Mutating a minibinder against a YqgE/AlgH family protein

The target is a YqgE/AlgH family protein from Reichenbachiella sp.

Target sequence: MDYFHSKQKFNPQRGDVLISEPYLPDPNFERTVVLICEHDENGTFGYVLNKPTTALFDEVIDQVNDFGEKLFIGGPVQQDTLHFIHRAPDLMPEGKDVGGGIYWGGDYDKLLSYIDLKQLNPRDFRFFLGYSGWAAGQLEEELEAKSWIVCKGISAQRVFDIEESMLWKEVLESLGGKFKMFANYPADPNMN

Starting binder: GLSSSEKFNLYILAYEILAEEGGKPSMILKVGRYVMKLLEEYPDITAEELAEKIIEYLKEEKQ

In silico complex, binder last:
């Protein structure tokens, strides 16, 4: 195996992203990017960064108005729970450090208050329904099966300032070499 | 049983059906909960079977 990813023998770490394998440009193949928020001996937890719903935050959360931020599908676990990531540690010191200037979670009552008082920059946040989880050893098995490419350490700028529809390509290109060629492979001639 | 990726895709399908059937976006939490119930009750549910149940569910909620 001459793929960069397949030579790694250690688990990914928090702050890394999992990128779906680009080998086949299949329109039924989801081009997903998963942010790893925690990784330890008990397993792995994270959010899919680039799969928005058509629902907006203020359409689902009755306590707020005038907050039309997209809700994303963070993963298949507990779809009735609201989660968020951010780059606003001054406003939300309760957030957990992911790395690269990214934090996950915080005080939900403070979040709603800041929204009501218009004290946060929505560009610095992303909101999810549900999350992605792997039991101990499960992610390692998926990596052995070549289901994912690991990108070490993603920056807050890349997460929050790149349009989600371009994120998979941007992260894959950042790996350089043959991955840059894969990122420029026609996204989907079958979708035309 | 279904893999995590397969379950994830079923939620995507359900939310797409919510939009296509003209359901209110606020229903997304209820749809998500219903899919969770379906996956518990029918661990081998197919996408076609889930789609049929979501469409039926949405008709009942509109009444």
């Amino acid at each position: 195996m001459d793929y960069f990813h397949s030579k790694q023998k250690f688990n990914p770490q928090r702050g890394d992203v999992l990128i779906s394998e680009p080998y086949l440009p299949d329109p039924n193949f989801e081009r997903t990017v998963v942010l790893i928020c925690e990784h330890d001996e008990n397993g792995t937890f994270g959010y899919v960064l680039n799969k928005p719903t058509t629902a907006l935050f203020d359409e689902v959360i009755d306590q707020v108005n005038d907050f039309g931020e997209k809700l994303f599908i963070g993963g298949p676990v507990q779809q009735d729970t609201l989660h968020f990531i951010h780059r606003a540690p001054d406003l939300m010191p309760e957030g957990k450090d992911v790395g690269g200037g990214i934090y996950w979670g915080g005080d939900y009552d403070k979040l709603l208050s800041y929204i009501d008082l218009k004290q946060l920059n929505p560009r610095d946040f992303r909101f999810f329904l549900g999350y992605s989880g792997w039991a101990a050893g499960q992610l390692e098995e998926e990596l052995e099966a070549k289901s994912w490419i690991v990108c070490k350490g993603i920056s807050a700028q890349r997460v929050f300032d790149i349009e989600e529809s371009m994120l998979w390509k941007e992260v894959l290109e950042s790996l350089g070499g043959k991955f840059k060629m894969f990122a420029n492979y026609p996204a989907d001639p079958n979708m035309n | 049983g279904l893999s995590s990726s397969e379950k994830f895709n079923l939620y995507i399908l359900a939310y797409e059906i919510l939009a296509e059937e003209g359901g209110k976006p606020s229903m997304i939490l209820k749809v998500g909960r219903y899919v969770m119930k379906l996956l518990e009750e029918y661990p081998d549910i197919t996408a076609e079977e889930l789609a049929e149940k979501i469409i039926e569910y949405l008709k009942e909620e509109k009444q």

All structures and binding effects here are computed predictions, not laboratory measurements.

Q: How does the starting binder respond to K7Q, Y11N and I12G in helix 1, plus I28L in helix 2?

A: Predicted affinity decreases sharply, and the model cannot place the variant reliably. In the parent sequence, binder Y11 rests against target P76 and Q79, while I28 nestles among target T53, A55, V60 and L129. K7 and I12 only graze the target. Lost packing or a helix loosened by glycine could be responsible, but the mutations cannot be judged separately.

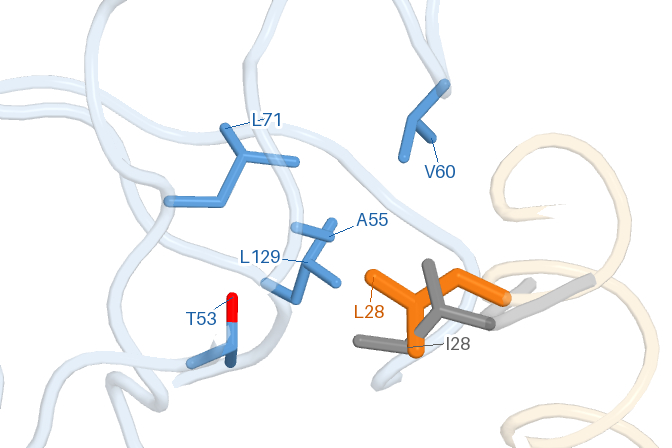
I28L near target T53, A55, V60 and L129, with the old side chain gray, the new one orange and target residues blue. Here and below, any dashes link polar atoms that lie close in one sampled model; the description keeps to bonds found in a majority of the models.

Q: What follows from F8Q, N9D, I28V and R33I?

A: The modelled interaction gets much weaker, with no dependable binding position. Binder F8 had covered target V48, K51, I73, G75 and P76, a largely nonpolar patch that glutamine probably suits poorly. Isoleucine cannot keep R33's salt bridge to target D80, valine shortens the packing residue at 28, and N9D puts an acid near target E30. Any of these could contribute.

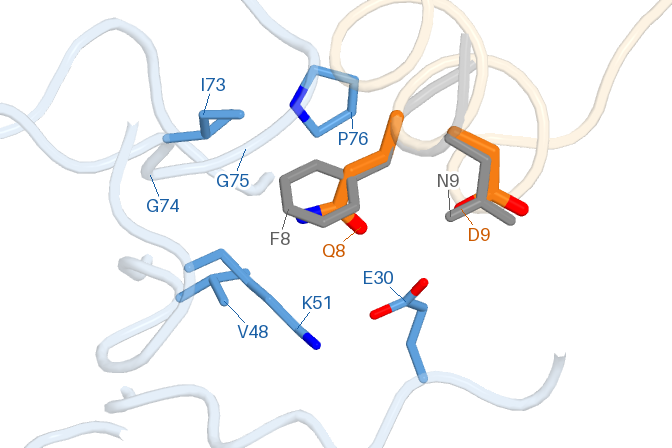
F8Q and N9D, laid onto the parent's pose, near target E30, V48, K51, I73 and P76.

Q: What does Y15Q do by itself in helix 1?

A: It is predicted to be very harmful, leaving the complex uncertain. Binder Y15 lies against target I73 and Q79 and hydrogen bonds to the latter. Glutamine can also form hydrogen bonds, so the result suggests that tyrosine's ring or reach matters.

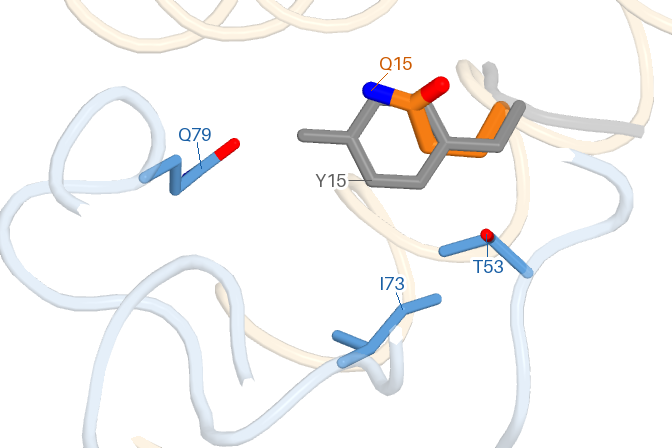
Y15Q with target T53, I73 and Q79.

Q: How does N9Q, also in helix 1, compare with the parent sequence?

A: It is predicted to be harmless but no better, and is not kept. Binder N9 merely brushes target E30. The longer glutamine meets target N28 and F29 and hydrogen bonds to the N28 backbone, so new contacts need not bring a predicted gain.

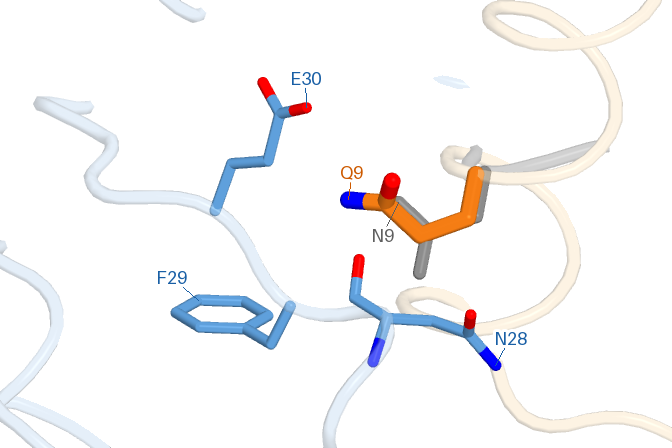
N9Q with target N28, F29 and E30.

Q: What is the effect of S5R, near the start of helix 1?

A: Predicted affinity increases, and this variant becomes the parent sequence. Binder S5 has no lasting contact with the target, whereas arginine hydrogen bonds to the backbone of target S147. Its length probably lets it reach a loop that serine cannot.

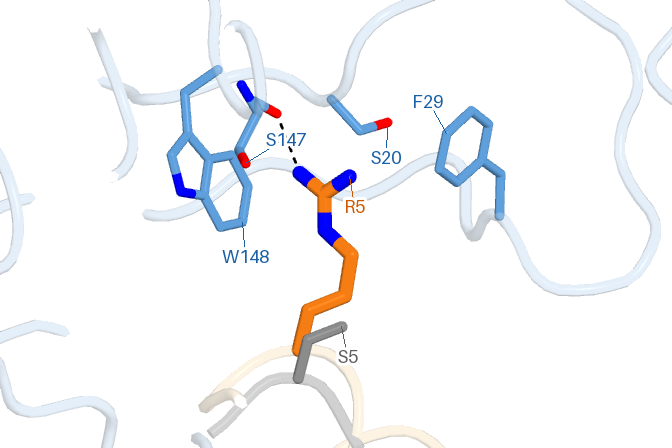
S5R with target S20, F29, S147 and W148.

Q: How does Y11H fare in helix 1?

A: It scores far below the parent sequence and has no well-defined placement. Binder Y11 had leaned on target P76 and Q79 and hydrogen bonded to the P76 backbone. Histidine may be unable to reproduce that geometry, despite also having a polar ring.

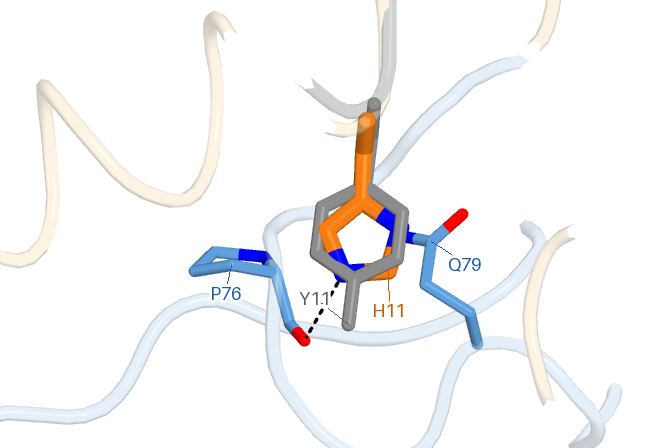
Y11H with target P76 and Q79.

Q: What happens with R5N, Y11Q, Y15F and R33N together?

A: Predicted affinity decreases steeply, and the binder's position is unresolved. Each replaced residue had a polar partner on the target: R5 the S147 backbone, Y11 the P76 backbone, Y15 Q79, and R33 D80. Phenylalanine lacks tyrosine's hydroxyl and asparagine lacks arginine's reach and charge, so several losses may add up.

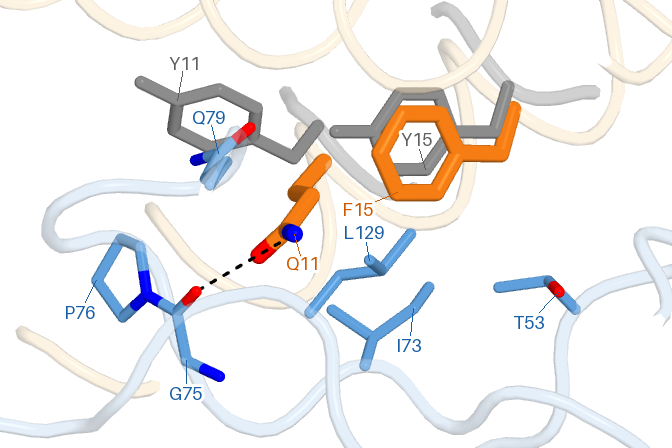
Y11Q and Y15F with target I73, G75, P76 and Q79.

Q: How does the parent sequence respond to F8L, Y11N and I12F in helix 1, with L39F in helix 2?

A: The modelled interaction gets stronger, and all four mutations are carried forward. Binder L8 covers less than F8 did, keeping target V48 and P76 and adding W148. F12 spreads across target E30, T32, V48, K51 and I73, where I12 met only I73. The ring at 12 thus seems to take over ground vacated at 8.

Binder N11 still touches target P76 and now hydrogen bonds to Q79, while F39 reaches P76 from a position that had no stable contact. Binder S3 and S4 also engage target E142, and S4 meets W134. No single mutation can take the credit, but Y11N, part of an earlier low-scoring variant, is evidently acceptable in this company.

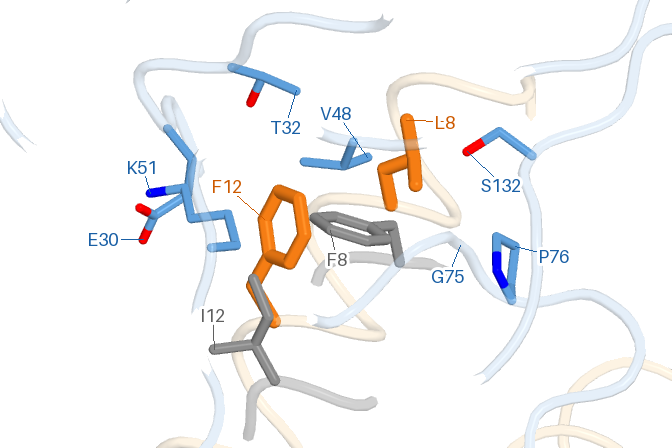
F8L and I12F with target E30, T32, V48, K51 and P76.

Q: What comes of K7E, N9Q, F12N and G32K?

A: The set is predicted to be very harmful, and no trustworthy complex emerges. Asparagine probably cannot replace binder F12's broad packing surface. G32K adds bulk close to target Q79, K7E reverses a charge beside target P76, and N9Q alters a residue now hydrogen bonded to target D26 and the N28 backbone. N9Q was neutral alone, though in an earlier parent.

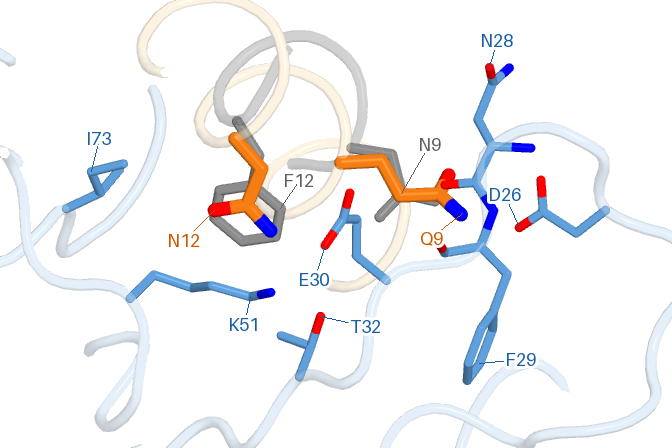
F12N and N9Q, laid onto the parent's pose, near target D26, N28, E30, T32, K51 and I73.

Q: Where do R5N, F12E, Y15F and P25Y leave the design?

A: They score far below the parent sequence, with the docking in doubt. Binder R5 had formed a salt bridge with target D26 and contacted S147 and W148. F12E trades a ring for an acid near target E30, which may repel it. Y15F removes the hydroxyl available to target Q79, and P25Y puts a large ring where proline met target A55 and E59. The individual costs are unknown.

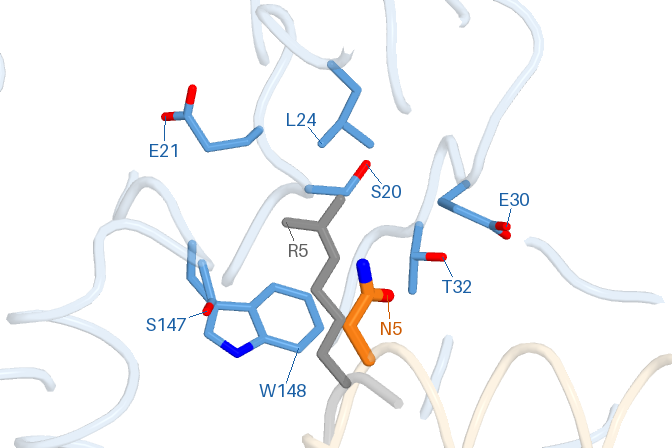
R5N with target S20, E21, S147 and W148.

Q: What is predicted for R5E, L8Y, N9L and G32A?

A: The modelled interaction gets far weaker, and the binder finds no convincing position. R5E places a negative charge where arginine paired with target D26, and leucine cannot make binder N9's side-chain hydrogen bonds. Tyrosine at 8 may crowd target V48, P76 and W148 now that binder F12 is nearby. G32A adds a methyl near target Q79, to unknown effect.

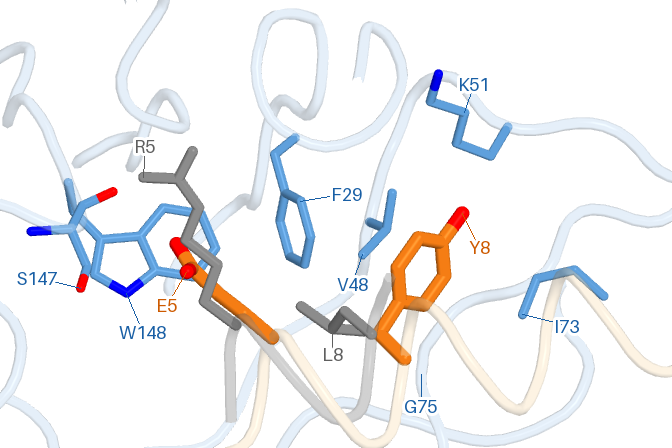
L8Y and R5E with target F29, V48, K51, S147 and W148.

Q: What does K7W do in helix 1?

A: Predicted affinity increases, making this the new parent sequence. Its own contacts do not explain why: lysine lay against target P76, which tryptophan only skims. Nearby, binder S4 gains a hydrogen bond to target E142, R5 meets target S20, and E6 meets target F29. Binder S3 loses E142, and S4 loses its bonds to target Q138 and the G133 backbone. The benefit may come from this resettling of the helix.

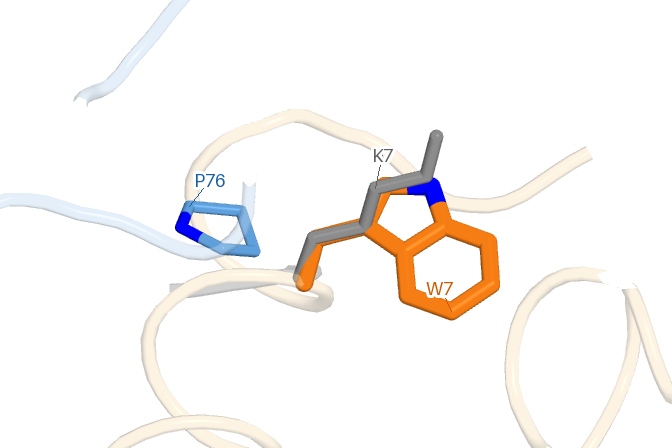
K7W with target P76.

Q: How does A19N, late in helix 1, compare?

A: It scores below the parent sequence and is dropped. Asparagine sits more fully against target T54 than alanine did, and binder R5 and Y15 gain contacts. However, binder L8 loses target P76 and V35 loses target Q79. Those losses, or asparagine's lower helix propensity, may outweigh the gains.

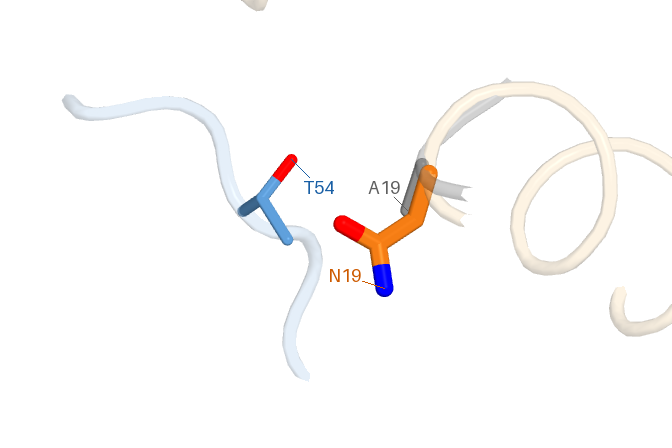
A19N with target T54.

Q: What results from L8Y, N9Y, I28Y and G32A?

A: Predicted affinity decreases greatly, with no reliable arrangement of the chains. Every replacement is larger. Binder L8 and I28 already occupied hydrophobic patches, around target V48 and V60 respectively, and N9 touched target F29 while hydrogen bonding to the E30 backbone. Crowding is plausible, although L8Y and G32A, seen together again, are never tested alone.

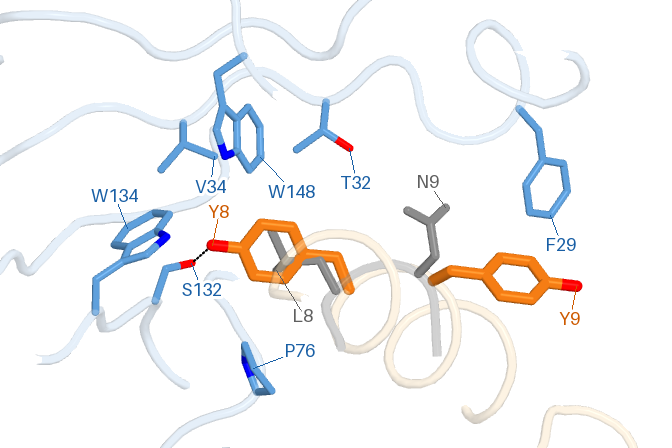
L8Y and N9Y with target F29, T32, P76, W134 and W148.

Q: What is the effect of V35F in helix 2?

A: It is predicted to be harmful and is not retained. Binder V35 rests on target Q79, but phenylalanine contacts P76 instead, and binder L8 loses its hold there, suggesting competition for space. Binder E6 and N9 also leave target F29, and their loss is apparently not offset by new contacts from S4 to target Q138 and N9 to target E30.

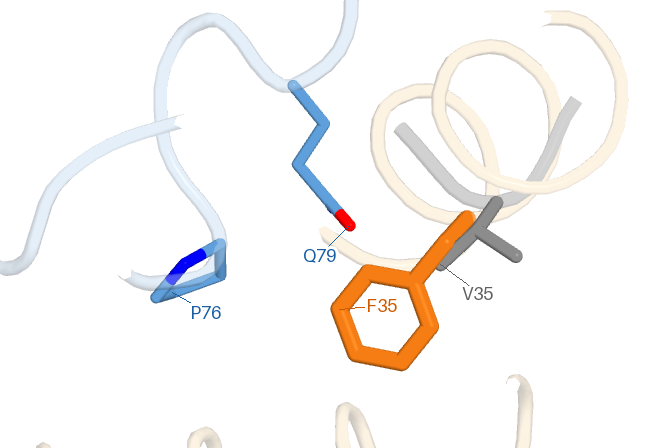
V35F with target P76 and Q79.

Q: How does N11W fare in helix 1?

A: The modelled interaction gets much weaker. Tryptophan lies against target P76 and Q79 and hydrogen bonds to the P76 backbone, much as tyrosine once did, but asparagine's bond to Q79 is gone. Binder W7 and L8 gain contacts, while E6, N9 and V35 lose theirs with target F29, the E30 backbone and Q79 respectively. The bulky ring may shift the binder in this remodelled interface.

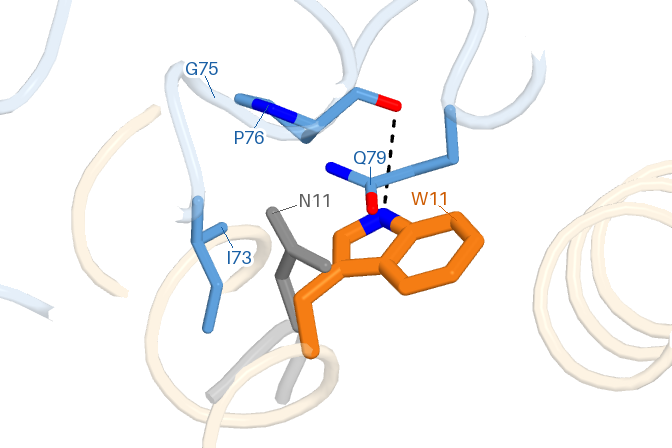
N11W with target I73, G75, P76 and Q79.

The best design carries S5R, K7W, F8L, Y11N, I12F and L39F. It scores far above the starting binder, and its interface is predicted with confidence.

Final binder: GLSSREWLNLNFLAYEILAEEGGKPSMILKVGRYVMKLFEEYPDITAEELAEKIIEYLKEEKQ

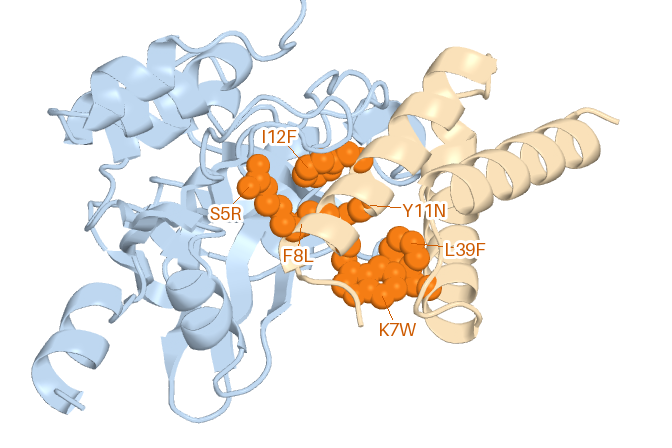
The final complex, with the target pale blue, the binder pale orange and side chains that differ from the start as orange spheres.

On helix 1, the predictions favor leucine at 8 paired with phenylalanine at 12, covering the target surface around V48, I73, P76 and W148. Tyrosine at 15 packs against target I73 and hydrogen bonds to Q79, as does asparagine at 11 to the same glutamine from beside P76. Arginine at 5 reaches target S20, F29 and W148, S4 hydrogen bonds to target W134, E142 and W148, and tryptophan at 7 seems to help indirectly.

On helix 2, the modelled interface uses nonpolar I28 and L29 against target V60 and L129, V35 and M36 against target Q79, F39 against target P76, and R33 to pair with target D80. These preferences are less certain, since only position 35 is changed alone.

The predictions argue against glutamine at 15, histidine or tryptophan at 11 in the parents tested, asparagine at 19 and phenylalanine at 35. More tentatively, they discourage polar replacements at 8 and 12 and an acid at 5. Overall, they favor side chains that add contacts without displacing their neighbors around target P76 and Q79.